# Reading a Helical Binder Against an HMA Domain

## The surface to be covered

The target is an HMA domain-containing protein from Actinomycetota. Domains of this family typically bind metal ions through paired cysteines, here C13 and C16. The binder covers those cysteines, their neighbor H15, an acidic helix face (E22, E23, E26) and a far edge running from E60 to Y64.

Target sequence: MNTETYTVTGMTCGHCAASVTEEISEIDGVANVDVVVETGAVTVTSTAPLDHAAVQAAVEEAGYALA

The binder is a 94-residue minibinder. Its helices 3 and 4, with the loop between them, make the contacts.

Starting parent sequence: PSLEELLVYARQADFKSPREILDIAEMAAERMIRERNFEGARKVREAAEDLVREGFSFAEIARNIIYHLKRAIRIKEERRAEAAGGAPPKHHHQ

Computed backbone of the complex, before any changes:
């Protein structure tokens, strides 16, 4: 299992976190997504290292941005 | 109104009241129900109600409604492609 932490800007609430989680979870190989809204920290557990562009696209689809 | 029309409106609207933004979320939910997207309808309705109750800005709430509309449109397009008997549609973030 691979674990990587991203910083997402613009999240303000649990529904923001849910949207980011939903989109990142659709990336092939993602097993878990943990979001700390207060810091913007998003920790993704996956079967293989994720493409940064795929994570960026998922976060942008949810309405936010990678730092 | 269609999901696509609601999306355009939500992106362009200058919301001035909680009632206005809740009306859009309810219209989106009703359209999603007609399209048999019951989970999408529940999510957009619950999120809008929660965010209004918690005092979030209209911009933040509109962003959430826009997200749910975009997702519902993606699900609608996937179902249409499957009903046509074709290969699974690509659903990439564009």
């Amino acid at each position: 299992m691979n674990t990587e932490t991203y910083t997402v800007t613009g999240m303000t609430c649990g529904h923001c976190a849910a949207s980011v989680t939903e989109e990142i979870s659709e990336i092939d190989g993602v097993a878990n997504v943990d979001v700390v809204v207060e810091t913007g920290a998003v920790t993704v557990t996956s079967t293989a290292p994720l493409d940064h562009a795929a994570v960026q696209a998922a976060v942008e689809e949810a309405g936010y941005a990678l730092a | 109104p269609s999901l696509e029309e609601l999306l355009v409106y939500a992106r362009q609207a200058d919301f001035k009241s909680p009632r206005e933004i809740l009306d859009i979320a309810e219209m989106a939910a009703e359209r999603m129900i007609r399209e048999r997207n019951f989970e999408g309808a529940r999510k957009v309705r619950e999120a809008a109600e929660d965010l209004v109750r918690e005092g979030f800005s209209f911009a933040e709430i509109a962003r959430n409604i826009i997200y749910h509309l975009k997702r519902a449109i993606r699900i609608k397009e996937e179902r249409r492609a499957e009903a046509a008997g074709g290969a699974p549609p690509k659903h990439h973030h564009q």

Every structure here is a computed model, and every verdict on binding is a prediction from such models, not a measurement.

## Helices 3 and 4 over T12 to E23

Problem: Binder E60, on helix 4, hydrogen-bonds to target T12 and packs against it. One turn on, N64 makes only marginal contact with target H15 and S19. Rate E60->I + N64->V: helps, hurts, or neutral?

Solution: Predicted to help, by a plain margin, so both substitutions join the parent sequence. I60 still packs on target T12 but gives up the hydrogen bond. V64 now packs on target H15, while binder R63 loses its packing on target G63. Probably the two apolar side chains suit this patch better than the polar pair, though the candidate doesn't separate them.

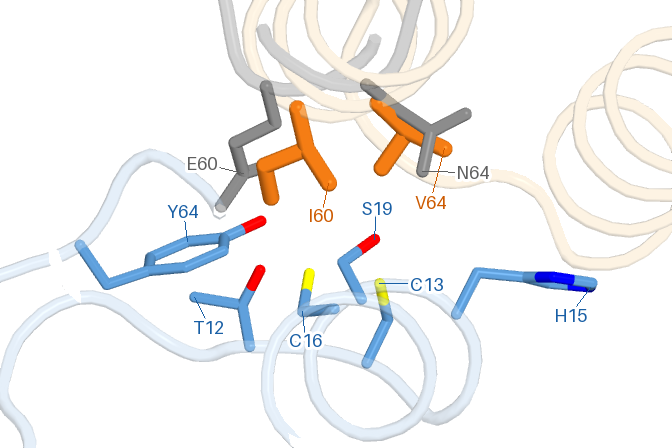
Close-up of E60->I and N64->V, with old side chains gray, new ones orange, and target residues including T12, H15 and S19 blue. The close-ups each come from a single predicted structure, whose polar contacts are dashed; the description keeps to bonds found in a majority of the models.

Problem: On helix 3, binder A47 packs on target H15. On helix 4, Y67 packs on target S19, E23 and A62 and hydrogen-bonds to E22 and E23. Where does the A47->T + Y67->H candidate land relative to the parent sequence?

Solution: Below it, in the prediction, by a plain margin; the parent sequence stays as it was. Yet T47 keeps the packing on target H15 and adds a hydrogen bond. H67 keeps the packing of Y67 and hydrogen-bonds to target S19 and E23. Binder R63 regains target G63, and K70 gains a salt bridge with target E61. These contacts don't explain the drop.

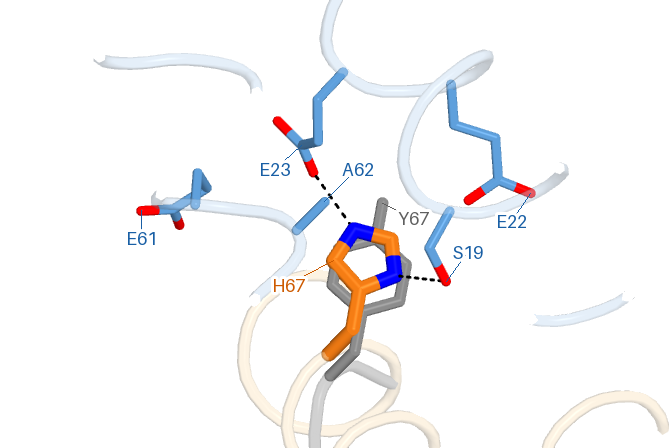
Close-up of Y67->H beside target S19, E22, E23, E61 and A62.

Problem: Binder K43, on helix 3, forms a salt bridge with target E22. Further along, L51 packs on target C13 and H15. Would swapping the parent sequence for the K43->H + L51->Y candidate improve predicted binding?

Solution: No, it is a large predicted setback, and the parent sequence is kept. The model offers no trustworthy placement, so new contacts can't be read. One possible reason is that histidine is a less dependable positive charge than lysine opposite a glutamate, but L51->Y may matter as much.

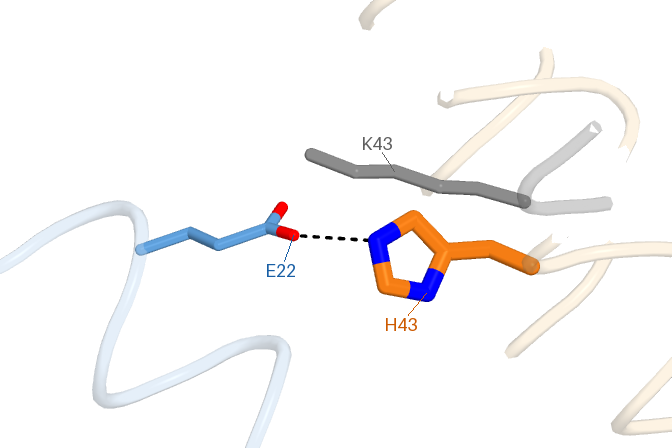
Close-up of K43->H beside target E22.

## The length of helix 4

Problem: Four binder residues change at once. A47 packs on target H15. R63 packs on target Y64 and hydrogen-bonds to the backbone of G10. Y67 contacts target S19, E22, E23 and A62. R71 packs on target E22 and forms salt bridges with E22, E23 and E26. Rate A47->K + R63->F + Y67->A + R71->Q: helps, hurts, or neutral?

Solution: Predicted to hurt, and severely; nothing is carried forward. The binder has no reliable modeled position. A likely contributor is R71->Q, which removes a positive charge facing three target glutamates, but no single substitution can be blamed.

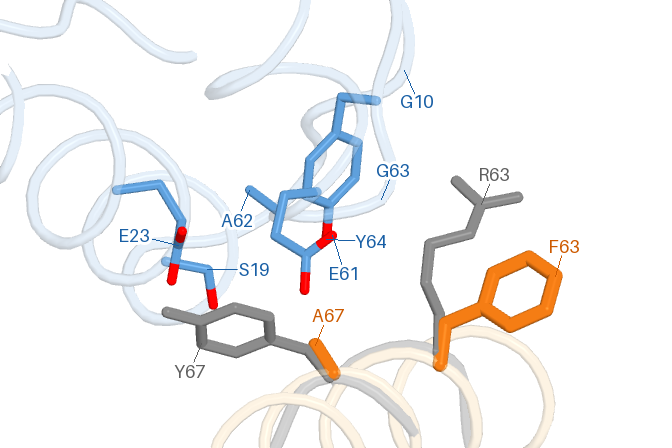
Close-up of R63->F and Y67->A, laid onto the earlier design's pose, near target G10, S19, E23, A62 and Y64.

Problem: Binder R63 holds target Y64 and the backbone of G10, while its neighbor V64 packs on target H15. Where does the R63->Y + V64->Y candidate land relative to the parent sequence?

Solution: Far below it, according to the prediction, so the parent sequence is unchanged. The modeled interface is too uncertain to yield contacts. Perhaps a tyrosine is simply too bulky where a small valine packs, though the change at 63 is not tested apart from it.

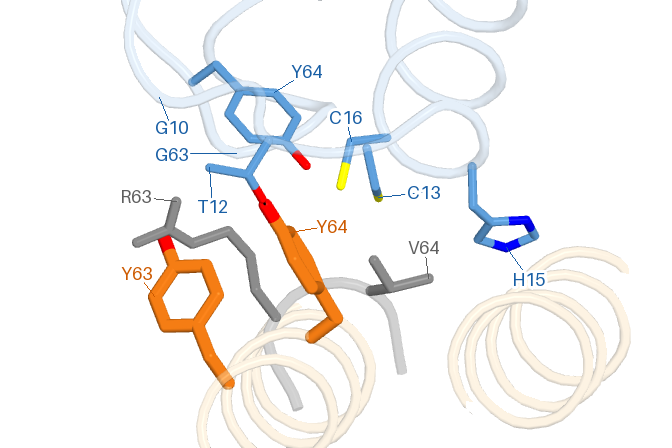
Close-up of R63->Y and V64->Y near target G10, H15, C16, G63 and Y64.

Problem: Binder K43 forms a salt bridge with target E22, and E46 only grazes target H15. Y67 packs on target S19, E23 and A62 and hydrogen-bonds to E22 and E23. R71 pairs with target E22, E23 and E26. Would K43->E + E46->D + Y67->F + R71->H improve on the parent sequence?

Solution: No, the prediction is a steep setback, and the parent sequence stands. No dependable arrangement emerges from the model. K43->E plausibly contributes, since it sets a negative charge against target E22, but the four changes are not separated.

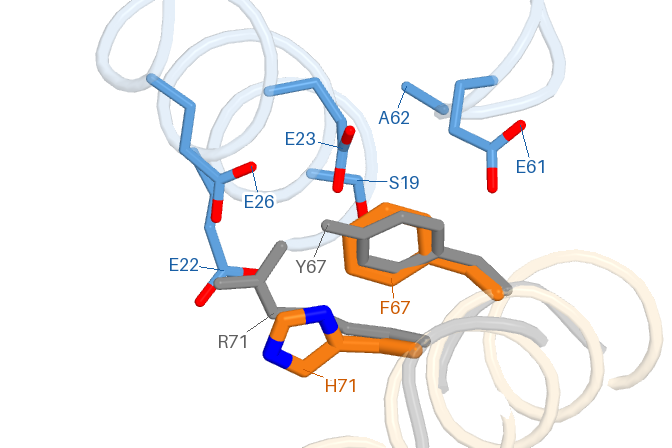
Close-up of Y67->F and R71->H, laid onto the earlier design's pose, near target S19, E22, E23, E26 and A62.

Problem: Binder D50, on helix 3, hydrogen-bonds to target H15 and packs on it. R74, on helix 4, forms salt bridges with target E23, E26 and E61. Rate D50->I + R74->K: helps, hurts, or neutral?

Solution: Predicted to hurt badly; the parent sequence remains. The model can't place this candidate with confidence. Isoleucine can't supply the side-chain hydrogen bond that D50 gives target H15, which may be part of the cause. Lysine at 74 at least keeps the positive charge.

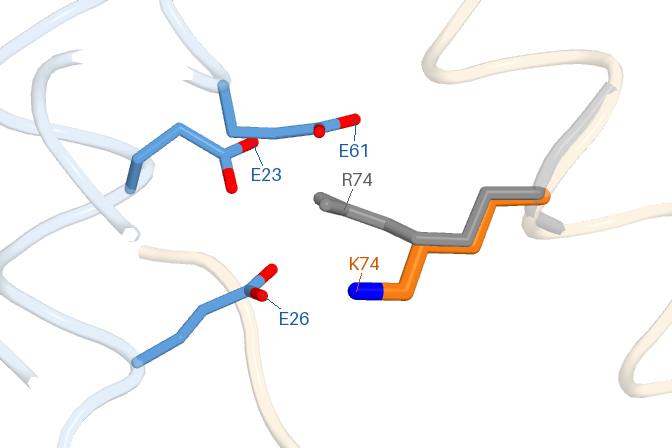
Close-up of R74->K, laid onto the earlier design's pose, near target E23, E26 and E61.

## Position 67 and the T12–C13 loop

Problem: Y67->H returns, without A47->T. Binder Y67 still packs on target S19, E23 and A62 and hydrogen-bonds to E22 and E23. Its new partner, H92, lies in a loop with no steady target contact. Where does the Y67->H + H92->L candidate land relative to the parent sequence?

Solution: Above it, by a plain predicted margin, and both substitutions are carried forward. H67 hydrogen-bonds to target S19 and E23 and keeps the old packing. Binder K70 gains a salt bridge with target E61, R63 packs on G63, and V64 reaches C16. L92 still touches nothing steadily. Set beside the earlier pairing, this casts suspicion on A47->T, although H92->L also differs.

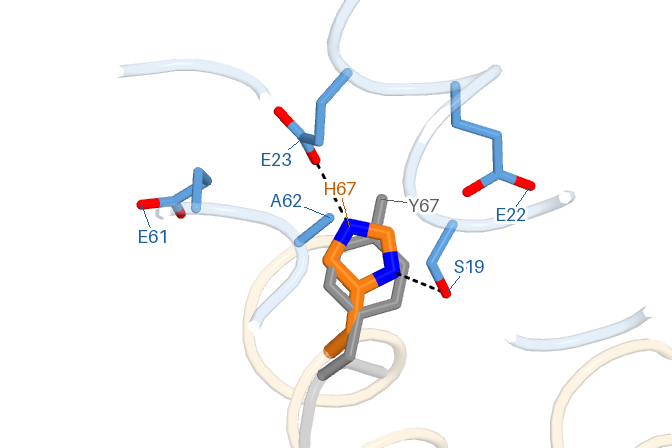
Close-up of Y67->H near target S19, E22, E23, E61 and A62.

Problem: Binder F56, in the loop before helix 4, packs on target T12 and C13. Q12, E30 and A59 have no steady target contact. Would swapping the parent sequence for Q12->N + E30->R + F56->Y + A59->P improve predicted binding?

Solution: Yes, a plain predicted improvement, and all four substitutions enter the parent sequence. Y56 keeps the packing and adds a hydrogen bond to the backbone of target T12. The other three still make no steady contact. The tyrosine's hydroxyl is a reasonable explanation, but the other changes could contribute indirectly.

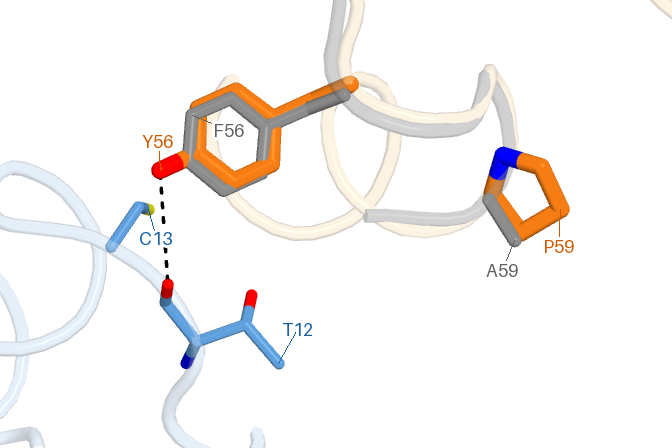
Close-up of F56->Y and A59->P near target T12 and C13.

Problem: Binder Y56 packs on target T12 and C13 and hydrogen-bonds to the T12 backbone. R71 packs on target E22 and forms salt bridges with E22, E23 and E26. Rate Y56->F + R71->E: helps, hurts, or neutral?

Solution: Predicted to hurt, by a large margin, so the parent sequence is retained. No contacts can be read with confidence. The charge reversal at 71 probably matters, because glutamate would face three target glutamates, but Y56->F is not isolated.

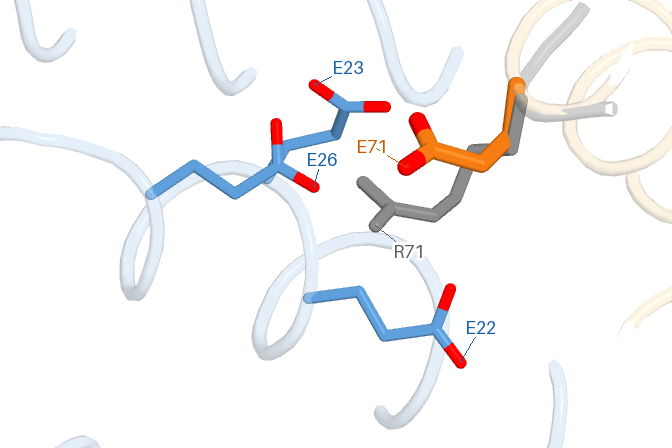
Close-up of R71->E near target E22, E23 and E26.

Problem: Y56->F now comes with gentler changes. Binder Y56 and R71 hold the contacts just described, R74 forms salt bridges with target E23, E26 and E61, and Q94 touches nothing steadily. Where does the Y56->F + R71->K + R74->K + Q94->Y candidate land relative to the parent sequence?

Solution: Far below it, the prediction says, and the parent sequence holds. F56 keeps its packing but loses the hydrogen bond. K71 retains every contact of R71, whereas K74 keeps only the salt bridge with target E26. Binder D50 also stops packing on target H15, and Y94 adds nothing. The thinner contacts at 56 and 74 fit the drop, without showing which counts more.

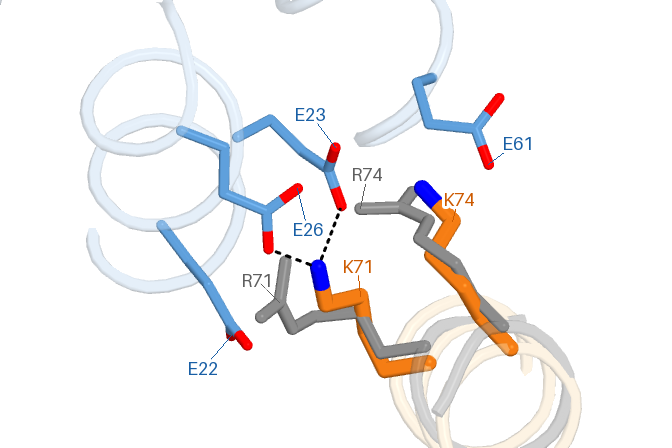
Close-up of R71->K and R74->K near target E22, E23, E26 and E61.

## The G63–Y64 edge and its neighbors

Problem: In the current parent sequence, binder R63 packs on target G63 and Y64, and Q94 has no steady contact. Would R63->I + Q94->H improve on it?

Solution: No, it is predicted to be a lateral change, and the parent sequence is kept. I63 packs on the same two target residues, and H94 still touches nothing steadily. Packing may be most of what position 63 offers here, which would let an apolar side chain stand in for arginine.

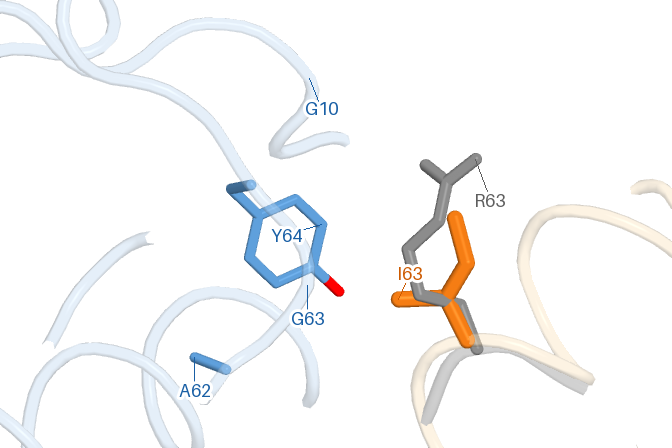
Close-up of R63->I near target G10, A62, G63 and Y64.

Problem: Binder D50 hydrogen-bonds to target H15 and packs on it. Y56 packs on T12 and C13 and bonds to the T12 backbone. R63 packs on G63 and Y64, and R71 pairs with E22, E23 and E26. Rate D50->E + Y56->E + R63->L + R71->K: helps, hurts, or neutral?

Solution: Predicted to hurt severely; the parent sequence is unchanged. The model gives no firm placement. Y56->E may weigh heavily, as it trades an aromatic ring for a charged chain beside target T12 and C13, but the candidate can't prove it.

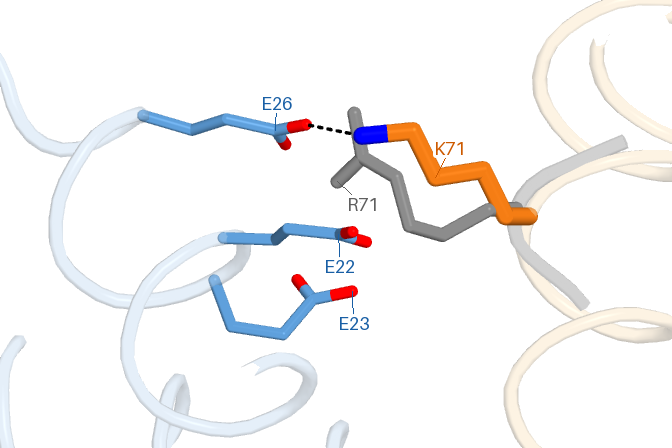
Close-up of R71->K near target E22, E23 and E26.

Problem: Binder K43 forms a salt bridge with target E22, and Y56 packs on target T12 and C13 while hydrogen-bonding to the T12 backbone. Where does the K43->N + Y56->K candidate land relative to the parent sequence?

Solution: Far below it, by prediction, and neither substitution is kept. N43 has no steady target contact. K56 keeps the backbone hydrogen bond but loses the packing on T12 and C13. The likely cost is a lost charge pair, a lost aromatic ring, or both.

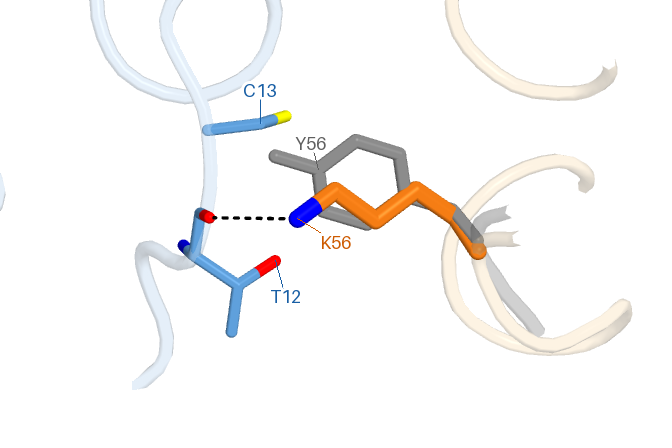
Close-up of Y56->K near target T12 and C13.

Problem: Binder R63 packs on target G63 and Y64, and L92 makes no steady contact. Would swapping the parent sequence for R63->M + L92->I improve predicted binding?

Solution: No, a large setback is predicted, and the parent sequence stays. M63 nevertheless packs on the same target residues, and I92 remains without steady contact. The listed contacts don't account for the fall.

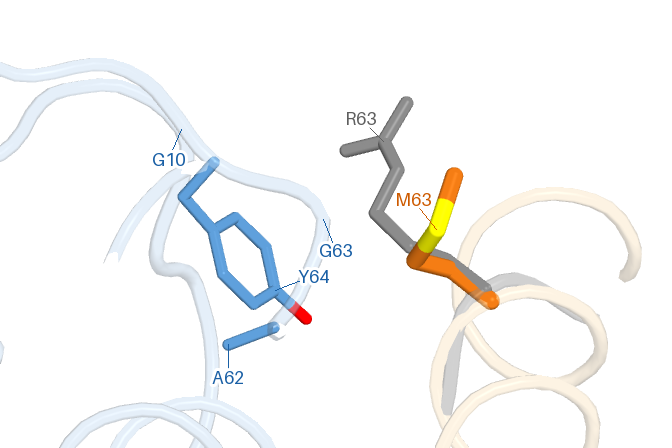
Close-up of R63->M near target G10, A62, G63 and Y64.

Problem: Binder R63 packs on target G63 and Y64, and V64 packs on target H15 and C16. Rate R63->G + V64->I: helps, hurts, or neutral?

Solution: Predicted to hurt, again by a wide margin, so the parent sequence is retained. The modeled pose is not reliable enough to read. Glycine has no side chain to pack on target G63 and Y64, a plausible part of the loss, but V64->I is not tested alone.

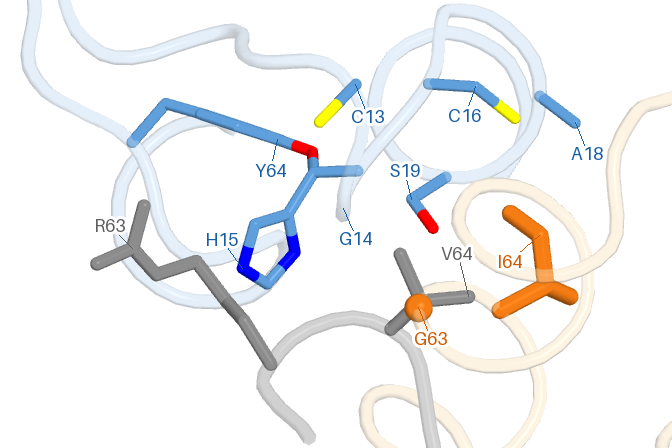
Close-up of V64->I and R63->G near target H15, C16, S19 and Y64.

## What this target wants from a binder

The best design overall is the parent sequence that gained Y56, together with N12, R30 and P59. It also carries I60, V64, H67 and L92, and is predicted to rank far above the start.

Final sequence: PSLEELLVYARNADFKSPREILDIAEMAARRMIRERNFEGARKVREAAEDLVREGYSFPIIARVIIHHLKRAIRIKEERRAEAAGGAPPKHLHQ

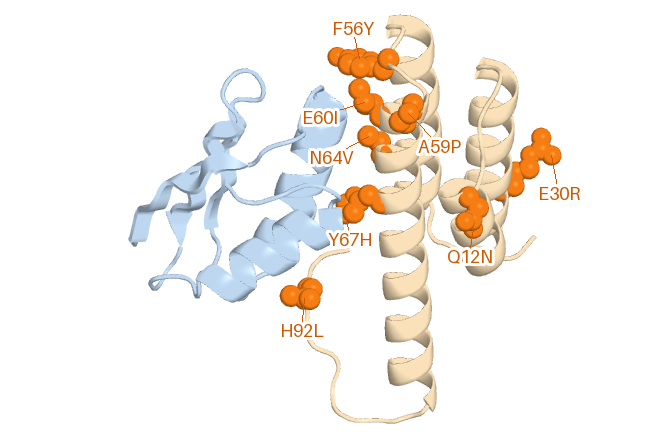
The whole final complex, with the target pale blue, the binder pale orange, and side chains that differ from the start as orange spheres.

The predictions favor positive charge against the target's acidic face: K43 opposite E22, R71 across E22, E23 and E26, and R74 reaching E23, E26 and E61. Every candidate that alters one of these falls far behind, even when lysine replaces arginine, though always alongside other changes.

Near T12 and C13, they favor an aromatic ring with a hydroxyl at 56; phenylalanine, glutamate and lysine there all appear in candidates that fall far behind. I60 and V64 arrive together in an improvement, and larger residues at 64 appear only in poor combinations. Around H15, keeping A47, D50 and L51 is the safer course.

At 67, histidine appears in both a better and a worse candidate, so its partners matter. Position 63 seems to tolerate isoleucine, but the poor result with methionine warns against assuming that any apolar residue will do. Above all, the predictions advise against placing negative charge opposite the target's glutamates.